# Substitutions in a minibinder against a Rhizobium hemerythrin-like protein

The target is a hemerythrin-like domain-containing protein from an unclassified Rhizobium, possibly represented here by a single domain.

Target sequence: MQAVRLIHAGKMALCAELEDIADRLPGNVDELACLSLAERLLPGLRHAHAYEENVLFPLYDQIASYDRASLSTDRLRTEHVADAFFADDITAMLFELGHAGRLRDPETFGFMLRGFFEGLRRHVAFEVEHVAAVIADRTVRSLT

Its site is mostly helical, comprising Glu31, Leu32, Ala33, Leu35, Ser36, Glu39, Arg40, Phe95 and His99, with Asp30 in a loop.

Starting sequence of the 72-residue binder: MKTTIFFDKNGEVKLRDFGERVSLSYLIGEDPEKVDEEGKKIVEEVEKKYNLEVLRSKSVEDQYIASFEKKN

This is the structural model for those sequences.
Amino acid sequence: MQAVRLIHAGKMALCAELEDIADRLPGNVDELACLSLAERLLPGLRHAHAYEENVLFPLYDQIASYDRASLSTDRLRTEHVADAFFADDITAMLFELGHAGRLRDPETFGFMLRGFFEGLRRHVAFEVEHVAAVIADRTVRSLT
Amino acid sequence: MKTTIFFDKNGEVKLRDFGERVSLSYLIGEDPEKVDEEGKKIVEEVEKKYNLEVLRSKSVEDQYIASFEKKN
Repeated sequence: MQAVRLIHAGKMALCAELEDIADRLPGNVDELACLSLAERLLPGLRHAHAYEENVLFPLYDQIASYDRASLSTDRLRTEHVADAFFADDITAMLFELGHAGRLRDPETFGFMLRGFFEGLRRHVAFEVEHVAAVIADRTVRSLT
Repeated sequence: MKTTIFFDKNGEVKLRDFGERVSLSYLIGEDPEKVDEEGKKIVEEVEKKYNLEVLRSKSVEDQYIASFEKKN
């Protein structure tokens, strides 16, 4: 549905912003972009997680239970917790980078960023292919 | 880190005190054309009220962002 598309597009936009910062390291830092992203990263994820966990996953779990499907959203909920912890660490470093214009170890931060946004991209792709698609298919069938 | 949040007529203003630096985030609700104009006004008010000097600021989407240093 359109709400799901907006949530996933928002996560992908955050990934693109994180990638741009990683690509500029160690040198051409946009300090205000770092501060802006530091303010938005974790709240953006929490907003998306709230919708997914309170709306999307319960719909999927209900369908899965009815059809005896084996996929459970518990793994995705666990990934949300890990991503939020990871995002908190990244946020602290984005604030430092935005305030100072540099980091002691920009190479390590670059690896952290890439690990995070590549993981987030995989997480979104999984939700699109295996959660959102199942709900959409069931909706079509119930209208027939 | 100390965070102060207050609301202006247009939106939420958040100040974060990191010791040597302070950051401002001003999330303006509905009117992106006003983001730059209202952001500059809030930065001036914050400079005076908290004895800060703005180092840099700009609009990013519907948000105004600034970085300050503390005055003596």

All structures and binding effects described here come from computation, not experiment. Each candidate makes one substitution in the running best, initially the starting binder, and is compared with it.

## Q63Y

What does Q63Y do in the binder's fifth strand? It is predicted to impair binding severely. Gln63 hydrogen-bonds to the target's Ser36 and rests against its Arg40. With tyrosine there is no reliable pose, perhaps because the ring is too bulky.

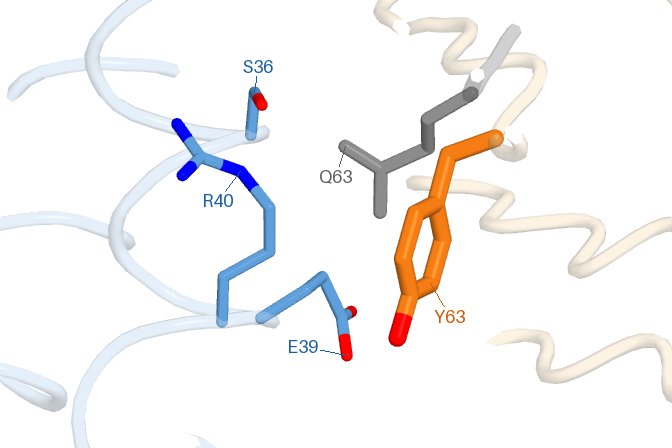
Q63Y beside Ser36, Glu39 and Arg40, with the old side chain gray, the new one orange and target residues blue. Throughout, dashed lines are the polar contacts of just the one model drawn; a bond that most other predictions lack is treated as absent in the text.

## S57P

How does S57P fare in the fourth strand? Computed binding goes down sharply. Ser57 only grazes the target's Leu32, yet proline leaves the placement uncertain. Proline lacks a backbone NH, so it may disrupt the strand.

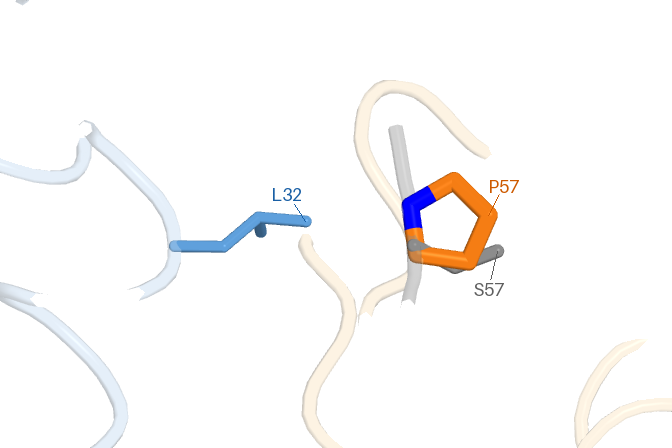
S57P, overlaid on the earlier pose, near target Leu32.

## Q63L

Does Q63L suit the fifth strand? This candidate scores far below the running best and has no dependable pose. Leucine is close to glutamine in size but cannot make its hydrogen bond to target Ser36, suggesting that polarity matters.

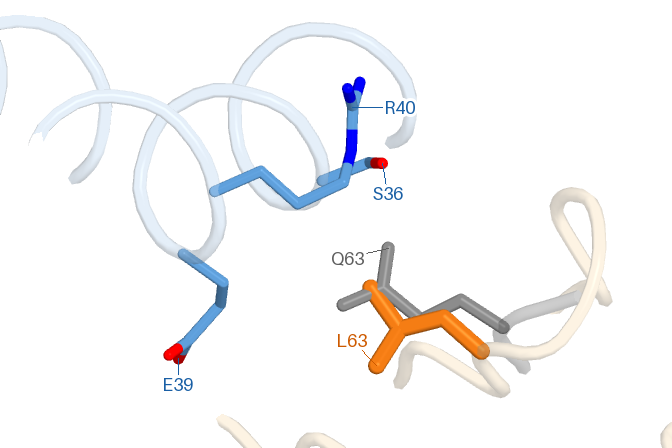
Q63L with target Ser36, Glu39 and Arg40.

## Q63T

What about the polar substitution Q63T? It is expected to reduce affinity. Threonine keeps no consistent contact with the target, probably being too short to reach Ser36 and Arg40 as glutamine does.

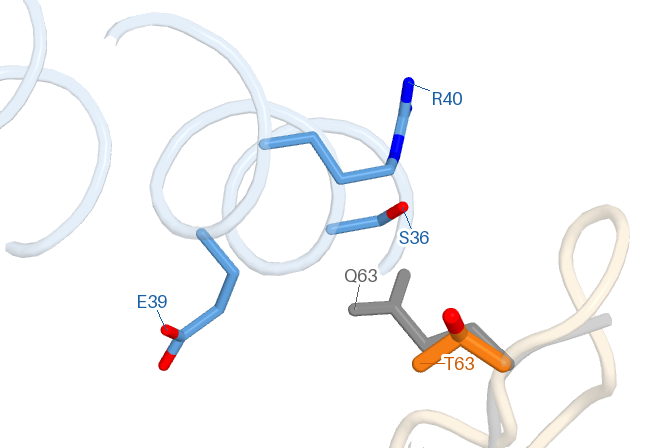
Q63T alongside the target's Ser36, Glu39 and Arg40.

## K14M

What follows from K14M in the second strand? Predicted binding falls steeply. Lys14 forms a salt bridge with target Glu39, whereas methionine yields no convincing pose. It has similar length but no charge, so the ion pair appears important.

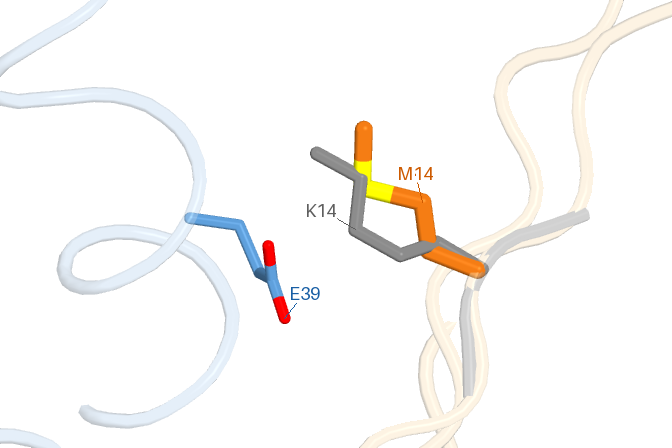
K14M, superimposed on the earlier pose, beside target Glu39.

## F18L

How does the loop substitution F18L compare? It is far inferior by the score. Phe18 lies against the target's Phe95 and His99, and with leucine the binder finds no clear position. The shorter, branched side chain may fit those rings poorly.

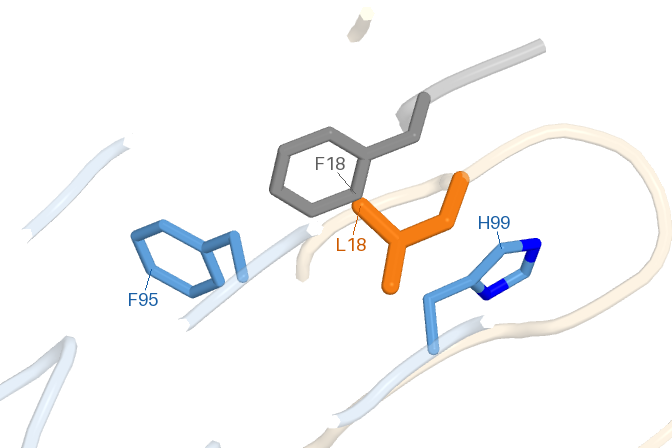
F18L near target Phe95 and His99.

## F18M

And F18M, in the same loop? Computed binding is essentially unchanged, and the running best keeps Phe18. Methionine preserves the packing against target Phe95 and His99, possibly by flexing to fit, so an aromatic ring seems dispensable.

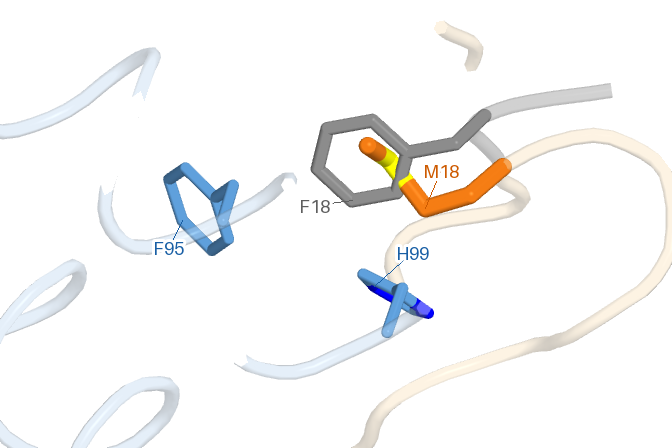
F18M facing the target's Phe95 and His99.

## R21P

What happens with R21P, also in a loop? It is expected to reduce affinity greatly. Arg21 leans on target His99, while the proline candidate cannot be placed with confidence. Lost packing, a constrained backbone or both could be responsible.

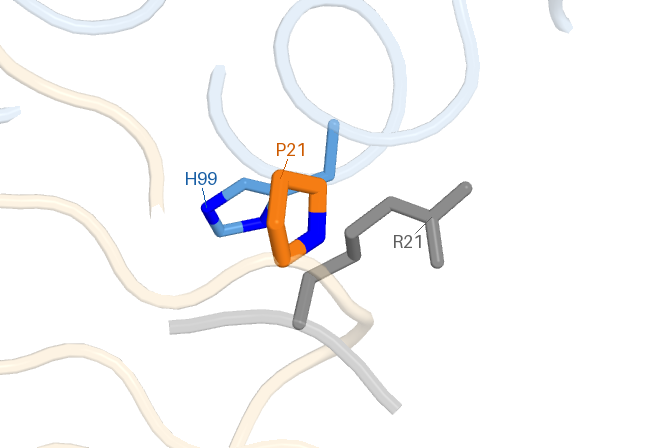
R21P next to target His99.

## R16K

Can R16K serve in the second strand? It scores below the running best. Arg16 packs against target Glu39 and Phe95 and forms a salt bridge with the former. Lysine retains the charge but gives no trustworthy pose, hinting that arginine's reach or flat guanidinium group matters.

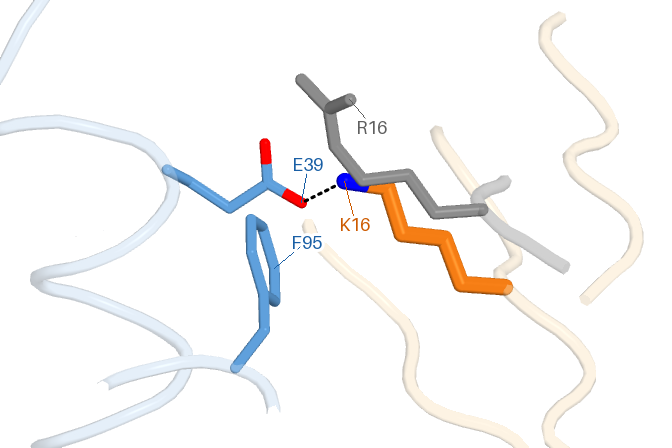
R16K with target Glu39 and Phe95.

## R16I

Where does R16I leave the binder? Computed binding drops a long way, with the pose unresolved. Isoleucine lacks both the reach and the charge that Arg16 offers target Glu39, which may explain a greater loss than with lysine.

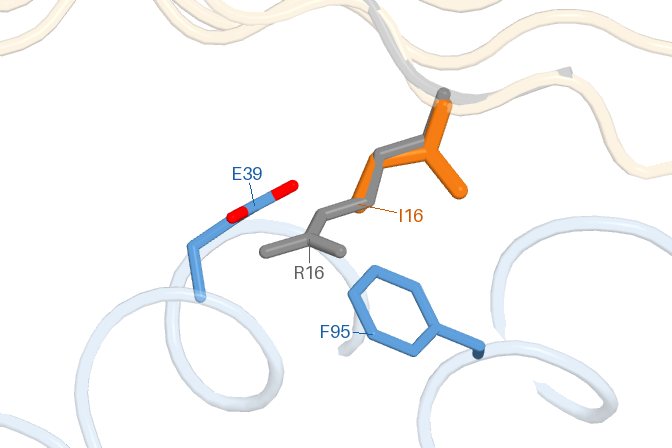
R16I, laid over the earlier pose, near target Glu39 and Phe95.

## R56H

What does R56H change in the fourth strand? The candidate scores about level with the running best and is not adopted. Arg56 packs against target Glu31 and Leu32, with a salt bridge to Glu31. Histidine hydrogen-bonds to Glu31 and still meets Leu32, apparently an even trade.

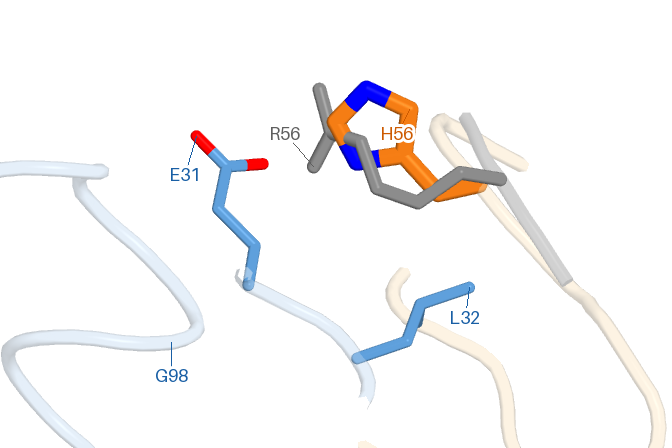
R56H among target Glu31, Leu32 and Gly98.

## E61T

How does E61T perform in its loop? It is predicted to improve binding and joins the running best. Glu61 has no lasting target contact, and threonine merely brushes target Arg40. So light a touch does not readily explain the gain.

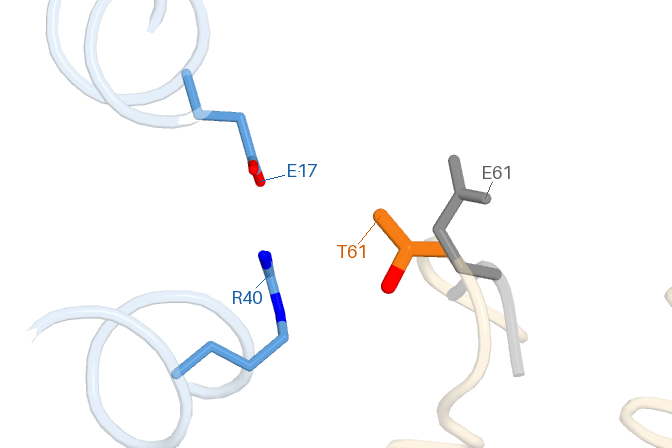
E61T with target Glu17 and Arg40.

## F18K

What is the effect of F18K? This loop substitution is inferior by the score. The pose moves, and lysine holds no steady contact where phenylalanine meets target Phe95 and His99. A positive charge may be unwelcome near the binder's own Arg16 and Arg21.

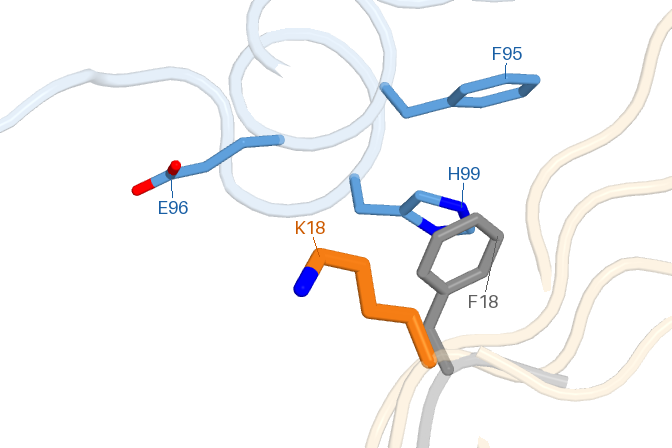
F18K near target Phe95, Glu96 and His99.

## K58R

Does K58R make a difference in the fourth strand? Computed binding goes up, and the substitution is carried forward. Like lysine, arginine forms a salt bridge with target Asp30 and packs against Leu32, which the binder's Val60 now also touches. The larger side chain may seat this strand more snugly.

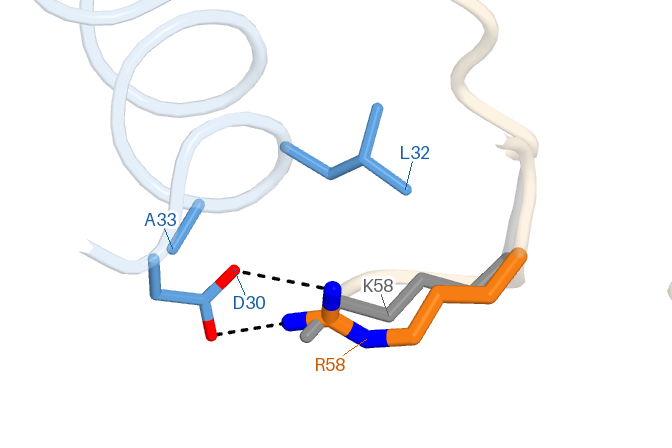
K58R beside target Asp30, Leu32 and Ala33.

## Q63K

What does Q63K bring to the fifth strand? It is predicted to impair binding substantially. In the running best, Gln63 hydrogen-bonds to both Ser36 and Arg40 of the target. Lysine instead forms a salt bridge with target Glu39. The binder's Arg16 and Ser25 lose their packing on that glutamate, and its Arg56 loses the bridge to target Glu31. The new ion pair seems to come at the expense of the wider interface.

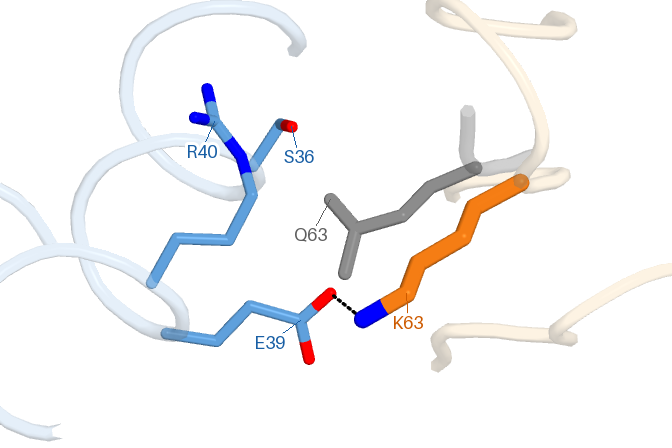
Q63K with target Ser36, Glu39 and Arg40.

## F18D

How does F18D turn out in the loop? It is expected to enhance affinity and becomes part of the running best. Aspartate gives up phenylalanine's contact with target Phe95 but still packs against His99 and adds a hydrogen bond to it. Elsewhere in the binder, Ser23 gains packing and a hydrogen bond with His99, and Met1 settles against Phe95, although Arg16 stops packing on target Glu39. The added polar contacts plausibly outweigh the lost ring.

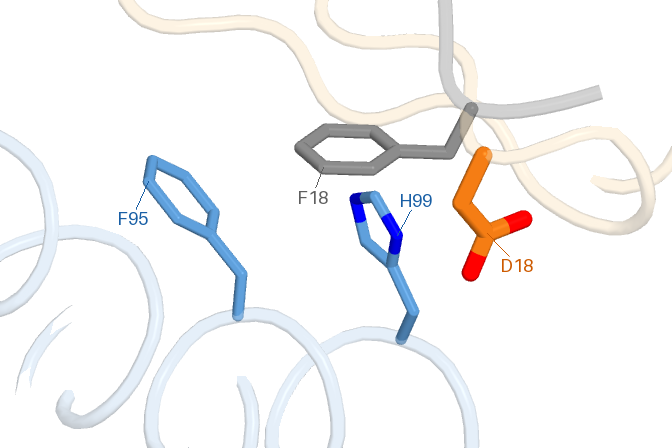
F18D facing target Phe95 and His99.

## A66L

What comes of A66L in the fifth strand? The candidate scores far below the running best. Ala66 only skims target Leu32 and Leu35, and leucine produces no credible pose. The larger side chain may crowd the interface or the binder's own fold.

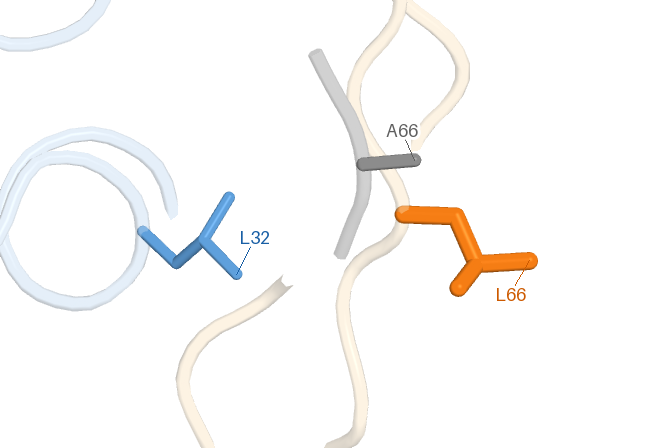
A66L, overlaid on the earlier pose, near target Leu32.

## S25P

How does S25P affect the third strand? Computed binding goes down heavily. Ser25 sits against target Glu39, but proline leaves the complex ill-defined. As at binder position 57, a distorted strand is a likely cause.

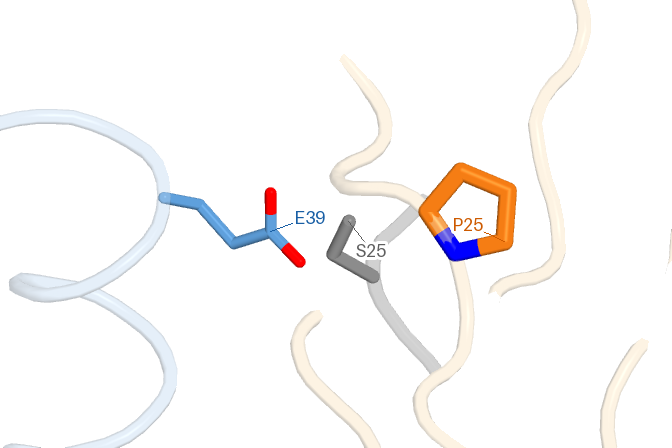
S25P, superimposed on the earlier pose, beside target Glu39.

## The resulting design

The best design overall carries F18D, K58R and E61T. It scores far above the starting binder, and its interface is predicted with confidence.

Final sequence: MKTTIFFDKNGEVKLRDDGERVSLSYLIGEDPEKVDEEGKKIVEEVEKKYNLEVLRSRSVTDQYIASFEKKN

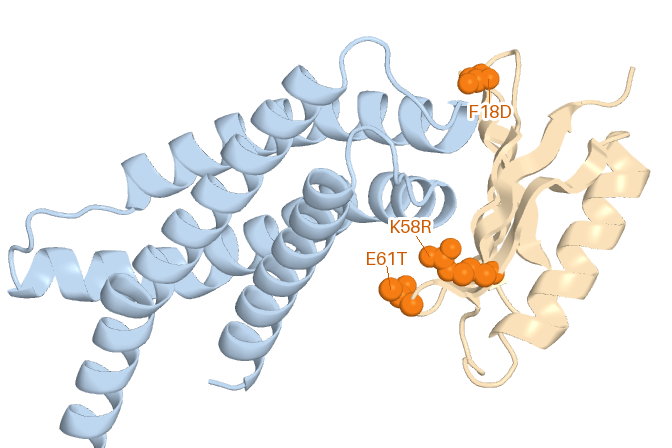
The whole final complex, with the target pale blue, the binder pale orange and side chains that differ from the start as orange spheres.

## What this target wants from a binder

The predictions favor positive side chains opposite the target's acidic residues: Lys14 and Arg16 against Glu39, and arginine over lysine at binder position 58 against Asp30. Opposite target Glu31, position 56 accepts arginine or histidine.

At binder position 63 they favor glutamine, whose long, neutral side chain hydrogen-bonds to target Ser36 and Arg40. Aspartate is the preferred residue tried at position 18, joining the binder's Arg21 and Ser23 around target His99, while its Met1 and Arg16 cover target Phe95. The binder's Ile65 supplies hydrophobic packing against target Leu32, Leu35 and Ser36, with Val60 also on Ser36, though neither is varied here. Threonine is favored over glutamate at position 61, for unclear reasons.

The modelled results argue against proline at binder positions 21, 25 and 57, removing the charge at 14, replacing Arg16 even with lysine, leucine or lysine at 18, leucine at 66, and tyrosine, leucine, threonine or lysine at 63.